The target was an IclR family transcriptional regulator from Actinomycetes.

Target sequence: MSEHGRRRRHRTVDRVVWILEAAARAPGGVTVAELARMVEAPASSVQDLVNGLVATGFLLEQHRRFRLGPAPHVLNLIAGRVVPRISQAELDELSRVAGTPVLLTVRVGLDAVYLARGGEDHIPRLVPLADQHMARPLLRTAAGRLLLAFTDEAERRGLLDELARHDPEAVAEFRSALPAIRASRISRSEGLADPEASALAIPVTEGPVVTGALALIHRRHGRSERPRLDRAAARLLAHIQERRT

Starting minibinder sequence: GLEERKKLAKKIGKELMKEFKKFKDLDPHKFALDMMRPVIKAFRKYGDSGYLSHIDFLQLLNFFISLYEKYKRGESDKDFDEALDEFLKLRFN

The two are predicted to dock like this:
């Protein structure tokens, strides 16, 4: 495997990321002592990192406990179009229109990440996708292929070069499907990542920009569920277009 | 390639499962922090291989936190290894 093009790791940056992850997962906050044990680093080194993170708004301190601060959210607001802005009530309404649960999905690096679900938990196998914010292979999911199809061409090319190192077959199939996905604004999969599932995805937009995807996933029962998913997608697209006009 | 990614993730997942079984009866705050430690250790040991990224280790952590929550509610069966296999299938297939 070539080292060319692979990003170098930086110990300090890795520690900062893990500190932020711990702070995000502990709503009552974490202490420097807990963080030092977690990352196996001297308490003085962790204290220095935490001081910098508090000073920059990435952590908030109360009674020597540290929680995730507002800076990550502010950065997203500044970026404007990085994360879709769909309320849980809107997502639940979209599920009612579709007649099936819907999954809000975004691209993170080489993965499709499930942010939220609209509708009831009637498909137990799919509940973890949103609840755990599962990251599934970008090219092995209908949502991931949709998101990549609407990624800027130069960025998409770089992502495909990286993906080809691990899954050249999926890259080839995606390249073949790309024009159809862009023309129809629908991405479909039949058993790509899960032989027991059919999936379909449509875009979520902010103006002309695709910021996310809505995924519809249905368990296969020996036959394709494409006609059911196609009808649900048509209802969603009609509903979204009516509301925007 | 993909096969090496799957093989390494399965190895790491099994190592982390041993740690999960030690921690599963802790209270929620202690579990979250104590379970992060072996995940971070695995990231340091295997994260430079080129087969797995930081996101893979976060996904494993999320899986074990979810497994813990189900276990504490009495909703999980005792087949933790089957749950891990299903998670790995979803993550890499």
């Amino acid at each position: 495997m070539s080292e060319h093009g692979r990003r170098r790791r930086h110990r300090t940056v890795d520690r900062v990321v893990w500190i932020l992850e711990a702070a995000a997962r502990a709503p009552g906050g974490v202490t420097v002592a807990e963080l030092a044990r977690m990352v196996e680093a001297p308490a003085s080194s962790v204290q220095d990192l935490v001081n910098g993170l508090v000073a920059t708004g990435f952590l908030l301190e109360q009674h020597r406990r540290f929680r995730l601060g507002p800076a990550p959210h502010v950065l997203n607001l500044i970026a404007g179009r990085v994360v879709p802005r769909i309320s849980q009530a809107e997502l639940d309404e979209l599920s009612r229109v579709a007649g099936t649960p819907v999954l809000l999905t975004v691209r993170v690096g080489l993965d499709a990440v499930y942010l939220a679900r609209g509708g009831e938990d009637h498909i137990p196998r799919l509940v973890p996708l949103a609840d755990q914010h599962m990251a599934r292979p970008l090219l092995r999911t209908a949502a991931g292929r949709l998101l990549l199809a609407f990624t800027d061409e130069a960025e998409r090319r770089g992502l495909l070069d990286e993906l080809a190192r691990h899954d050249p077959e999926a890259v080839a199939e995606f390249r073949s499907a790309l024009p159809a996905i862009r023309a129809s604004r629908i991405s479909r999969s039949e058993g790509l990542a899960d032989p027991e599932a059919s999936a379909l995805a449509i875009p979520v937009t902010e103006g002309p920009v695709v910021t996310g995807a809505l995924a519809l996933i249905h368990r296969r029962h020996g036959r394709s569920e494409r006609p059911r998913l196609d009808r649900a997608a048509a209802r969603l697209l009609a509903h979204i277009q009516e509301r925007r006009t | 390639g993909l096969e090496e990614r799957k093989k390494l993730a399965k190895k790491i997942g099994k190592e982390l499962m041993k740690e999960f079984k030690k921690f599963k009866d802790l209270d929620p705050h202690k579990f979250a922090l104590d379970m992060m430690r072996p995940v971070i250790k695995a990231f340091r040991k295997y994260g430079d291989s080129g087969y797995l990224s930081h996101i893979d280790f976060l996904q494993l952590l999320n899986f074990f936190i979810s497994l813990y929550e189900k276990y504490k509610r009495g909703e999980s069966d005792k087949d933790f290894d089957e749950a891990l296999d299903e998670f790995l299938k979803l993550r890499f297939n």

All structures and binding effects were predicted by evaluating modelled interfaces, and none was measured.

## Mutant 1

Leucine in place of the binder's Phe57 (helix 3), with serine in place of Arg91 (helix 4), was predicted to bind far more weakly than the starting design. Phe57 had rested against target Trp18, while Arg91 had formed a salt bridge with target Asp111 and a hydrogen bond to the Ala135 backbone. No reliable pose emerged, and either smaller side chain could have been responsible.

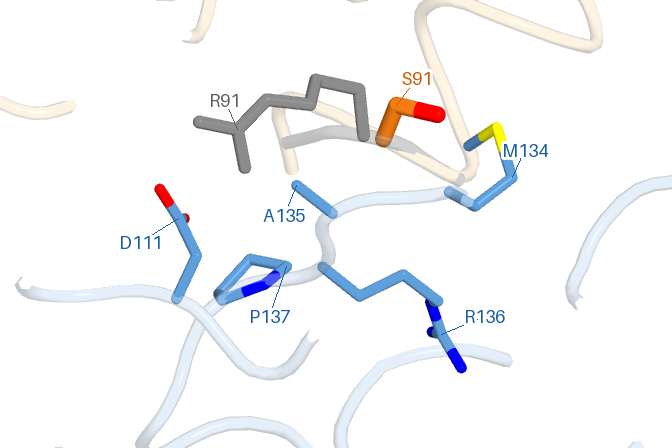
Serine in place of Arg91, overlaid on the earlier pose near Asp111 and Ala135, with the old side chain gray, the new one orange and target residues blue. Each close-up shows one of several predicted models, with close polar atoms joined by dashes; the text follows the consensus of the predictions, so the two can differ.

## Mutant 2

Glutamate in place of Lys78 and tyrosine in place of Arg91, both in helix 4, were computed to be strongly unfavorable. The mutant could not be placed with confidence. Since Lys78 had made no lasting target contact, the likelier cause was losing the positive charge facing target Asp111.

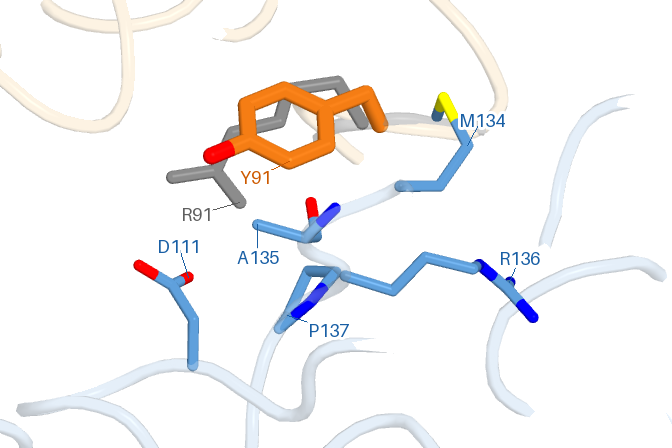
Tyrosine in place of Arg91, overlaid on the earlier pose near target Asp111 and Ala135.

## Mutant 3

Tryptophan in place of both Phe43 (helix 2) and Leu61 (helix 3) was predicted to diminish binding. Trp43 kept the phenylalanine's contacts with target Arg9, Asp14 and Trp18, adding a backbone hydrogen bond to Arg9. Trp61 reached target Glu21 as well as Arg25. However, binder Met36 lost Glu21, and helix 1 left target His166. The larger rings may have displaced neighboring contacts.

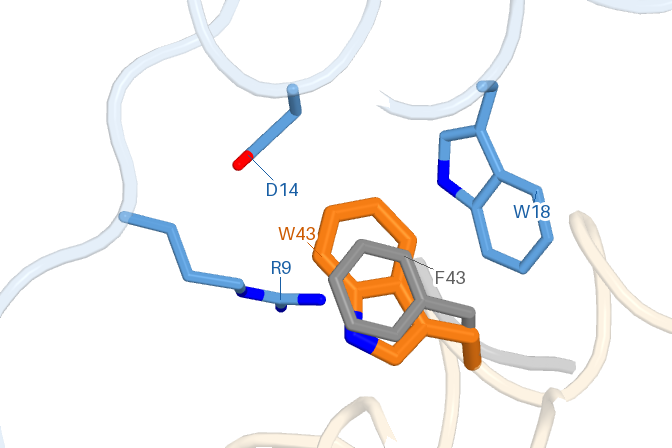
Tryptophan in place of Phe43, with target Arg9, Asp14 and Trp18.

## Mutant 4

With lysine in place of both Phe43 and Arg91, predicted binding was essentially unchanged, and the starting design remained the incumbent. Lys43 only grazed the phenylalanine's former partners. Lys91 lost the Asp111 salt bridge but kept the hydrogen bond to the target's Ala135 backbone and lay against Met134. A long, positive side chain thus seemed adequate at 91, although new contacts by binder His29, Arg37 and Leu90 may have offset losses.

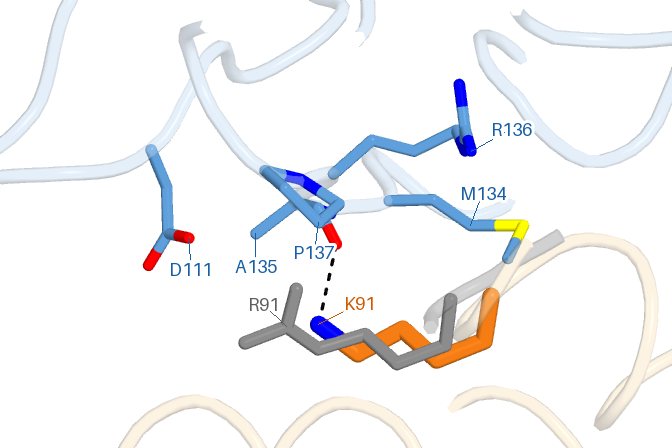
Lysine in place of Arg91, with target Asp111, Met134 and Ala135.

## Mutant 5

A large drop in binding was predicted for lysine in place of Gly50 (a loop) with arginine in place of Gln59 (helix 3). No dependable pose was found. Gly50 had only brushed the target, whereas Gln59 had hydrogen-bonded to the backbone of target His133 and Ala135. Arginine may have fitted that site poorly, or the loop may have needed glycine's flexibility.

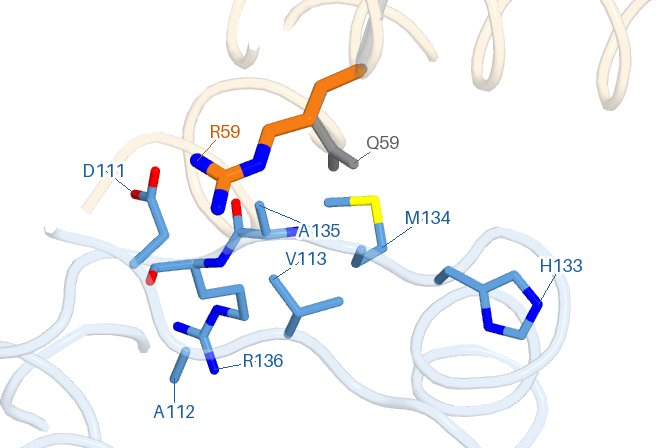
Arginine in place of Gln59, overlaid on the earlier pose near target His133, Met134 and Ala135.

## Mutant 6

The mutant carrying isoleucine in place of Lys41 (helix 2) and histidine in place of Leu90 (helix 4) was predicted to bind more weakly. Ile41 touched target Glu40 but offered it no complementary charge. His90 lost the leucine's backbone hydrogen bond to target Arg136, and neighboring Arg91 no longer packed against Ala135, suggesting a loosened end of helix 4.

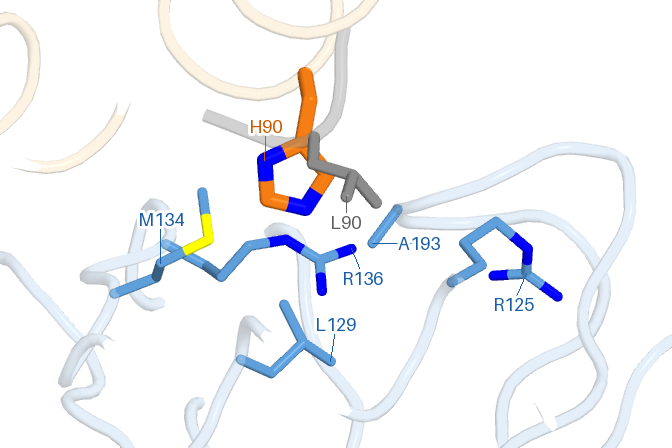
Histidine in place of Leu90, with target Met134, Arg136 and Ala193.

## Mutant 7

Methionine in place of Gln59, with aspartate in place of Phe87 (helix 4), was computed to be highly unfavorable. The pose was uncertain. Both original residues had lain against target Met134. Methionine lacks glutamine's hydrogen-bonding amide, and aspartate put a charge where a ring had met a nonpolar partner, so either could explain the result.

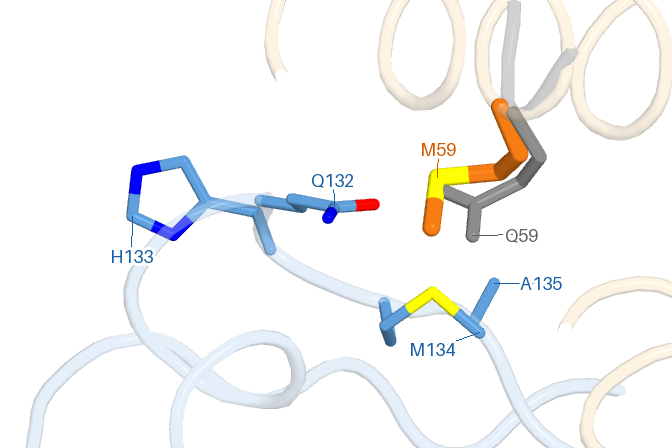
Methionine in place of Gln59, overlaid on the earlier pose near target His133, Met134 and Ala135.

## Mutant 8

Asparagine in place of Arg44 (helix 2) and tyrosine in place of Phe63 (helix 3) were computed to be about neutral and were not retained. Arg44 had bonded to target Glu40 and the Val39 backbone, but sat near the like-charged Arg15. Asn44 hydrogen-bonded to target Arg9 instead, perhaps balancing lost attraction with relieved repulsion. Position 63 made little target contact in either form.

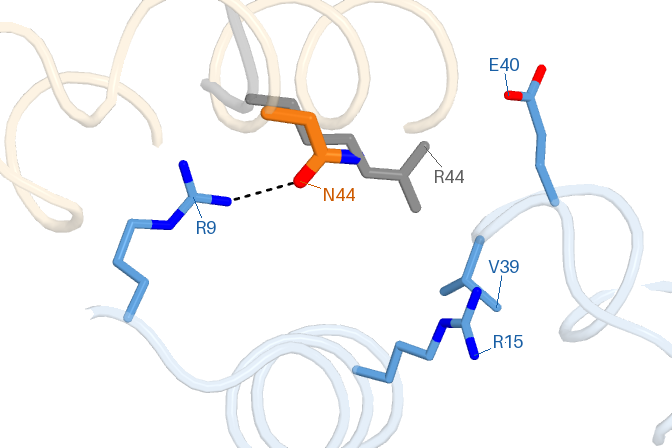
Asparagine in place of Arg44, with target Arg9, Arg15, Val39 and Glu40.

## Mutant 9

Binding was predicted to diminish sharply with phenylalanine in place of Ile40 (helix 2) and aspartate in place of Arg91. No convincing complex formed in the model. Ile40 had nestled against target Trp18 and Met38, where a ring might not fit, and Asp91 would be expected to repel target Asp111.

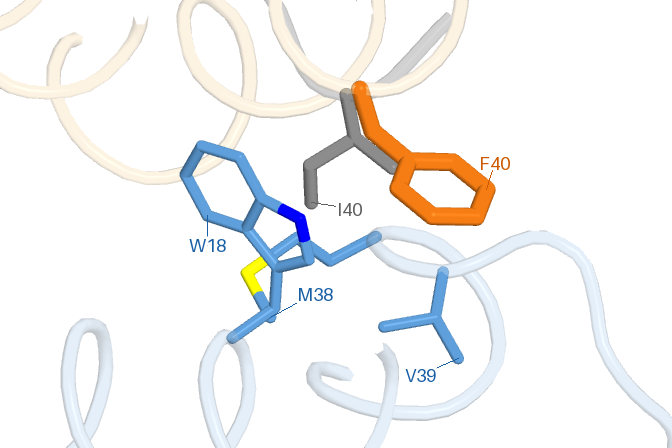
Phenylalanine in place of Ile40, overlaid on the earlier pose near target Trp18, Met38 and Val39.

## Mutant 10

Alanine in place of Arg44 and tryptophan in place of Gly47, both in helix 2, gave a mutant predicted to bind much more weakly. Its placement was unresolved. Gly47 had approached target Arg9 closely enough for a backbone hydrogen bond. Because Arg44 had been replaceable in mutant 8, crowding by tryptophan seemed likelier, though alanine also removed all side-chain hydrogen bonding at 44.

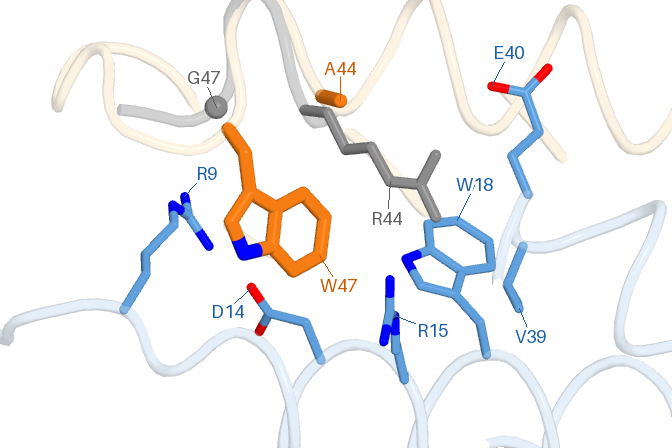
Alanine in place of Arg44 and tryptophan in place of Gly47, overlaid on the earlier pose near target Arg9, Trp18 and Glu40.

## Mutant 11

Lysine in place of Ala32 and glutamate in place of Asp48, both in helix 2, were predicted to boost binding, and this mutant became the incumbent. Where alanine had made no steady contact, Lys32 lay along target Arg25 and hydrogen-bonded to its backbone. Glu48 stayed against target Arg9 without aspartate's salt bridge and gained a backbone hydrogen bond to Arg6. These additions apparently outweighed the losses, including helix 1's hold on target His166, but their separate contributions were unknown.

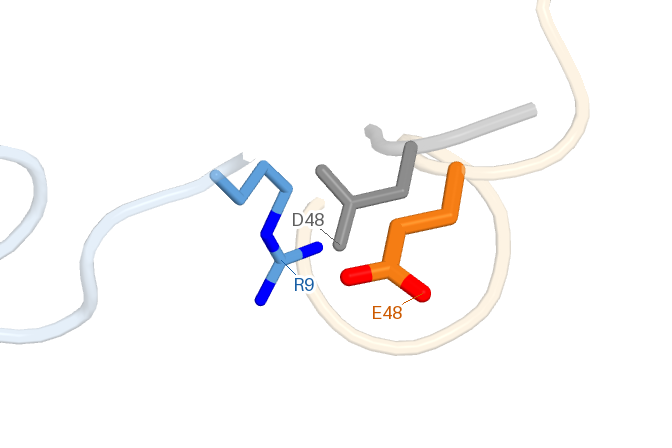
Glutamate in place of Asp48, with target Arg9.

## Mutant 12

Relative to the new incumbent, tyrosine in place of Phe43 with glutamate in place of Phe87 was computed to be very unfavorable. No trustworthy pose was obtained. Position 43, beside target Trp18, had accepted lysine in mutant 4, whereas both mutants with an acid at 87 lost their pose. This hinted that target Met134 favored a nonpolar partner.

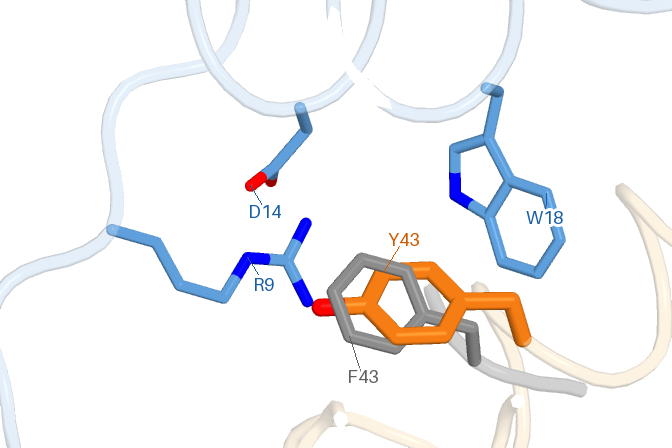
Tyrosine in place of Phe43, overlaid on the earlier pose near target Arg9, Asp14 and Trp18.

## Mutant 13

Weaker binding was predicted for methionine in place of Glu48 with lysine in place of Glu86 (helix 4). Met48 still touched target Arg9 but lost the bond to Arg6. Glu86 had contacted target Leu126 and Val127 and formed a salt bridge with Arg219, none of which Lys86 maintained. Both acids had probably suited their arginine-bearing surroundings.

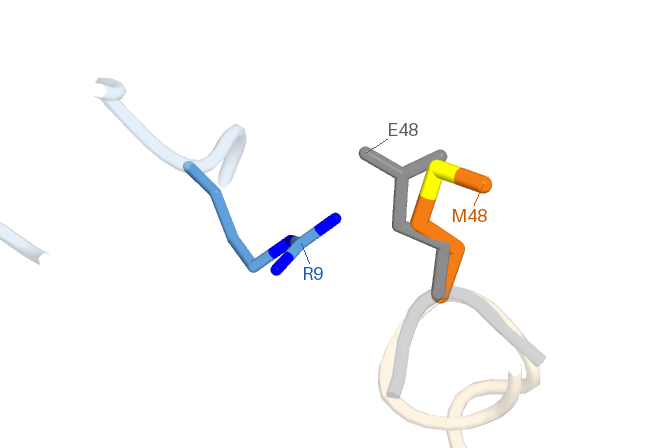
Methionine in place of Glu48, with target Arg9.

## Mutant 14

The mutant with arginine in place of Lys41 (helix 2) and aspartate in place of Glu69 (helix 3) was predicted to bind more tightly and became the incumbent. Arg41 preserved the salt bridge that lysine had made with target Glu40 in the previous incumbent, while position 69 remained without steady contact. Binder Ile40 gained contact with target Val39, but binder Arg37 lost its own bridge to Glu40. The contacts did not clearly explain the gain.

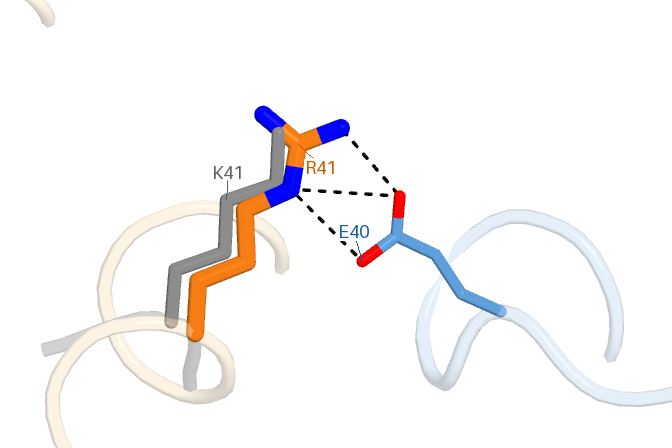
Arginine in place of Lys41, with target Glu40.

## Mutant 15

Glutamine in place of Met36 (helix 2), with arginine in place of Phe43, was computed to be unfavorable. Met36 had spanned target Trp18, Glu21, Ala22 and Met38, whereas the polar glutamine kept only Ala22 and Met38. Arg43 formed a salt bridge with target Asp14 but approached the like-charged Arg9. Reduced nonpolar packing and repulsion may both have contributed.

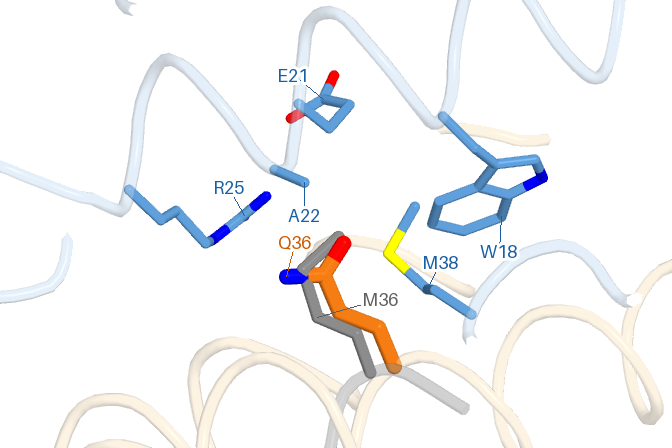
Glutamine in place of Met36, with target Trp18, Glu21, Ala22 and Met38.

## Mutant 16

Isoleucine in place of Met36, with tryptophan in place of His54 (helix 3), was predicted to diminish binding greatly. Ile36 lost target Glu21, while Trp54 kept histidine's partners, Val17 and Trp18. Binder Lys32 and Gln59 lost hydrogen bonds to the backbone of target Arg25 and His133, respectively. Branching at 36 or bulk at 54 may have shifted the helices.

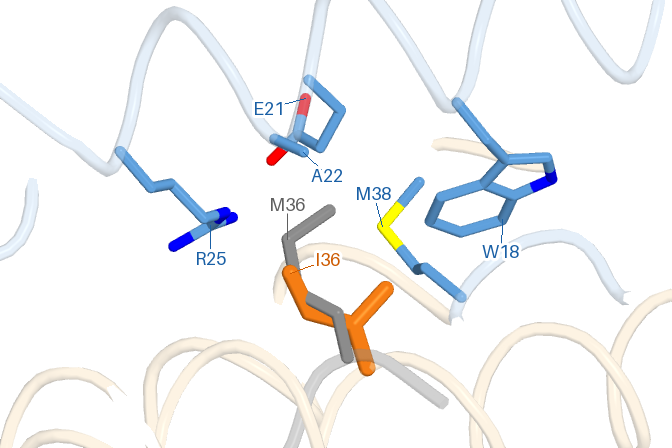
Isoleucine in place of Met36, with target Trp18, Glu21, Ala22 and Met38.

## Final design

Mutant 14 was the best overall, carrying Lys32, Arg41, Glu48 and Asp69. It had a confidently modelled interface and was predicted to bind more tightly than the starting design.

Final sequence: GLEERKKLAKKIGKELMKEFKKFKDLDPHKFKLDMMRPVIRAFRKYGESGYLSHIDFLQLLNFFISLYDKYKRGESDKDFDEALDEFLKLRFN

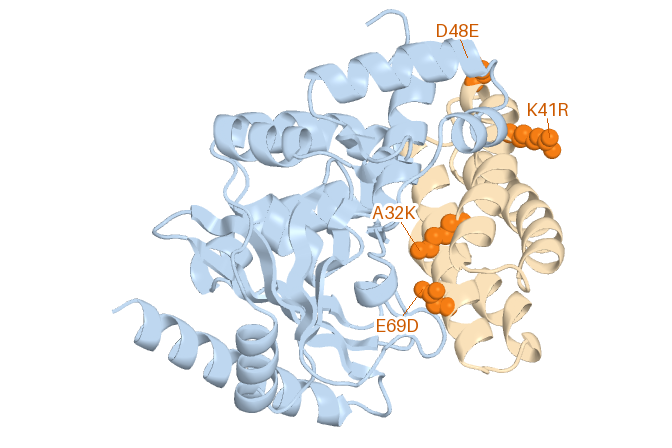
The final complex, with the target pale blue, the binder pale orange and side chains differing from the start as orange spheres.

Because substitutions came in pairs, preferences at single positions remained inferences. Around target Trp18 and Met38, the predictions favored keeping the binder's flexible, nonpolar Met36 and aliphatic Ile40, alongside Phe43, His54 and Leu58. Near target Met134 and Ala135, they favored the amide of Gln59, a nonpolar Phe87 and Leu90, and arginine or lysine at 91. At the edges, they favored Lys32 reaching the target's Arg25 backbone, Arg41 facing Glu40, and glutamates at 48 and 86. They disfavored larger rings at 40, 43, 47, 54 and 61, acids at 87 or 91, and replacements for Met36 or Gln59.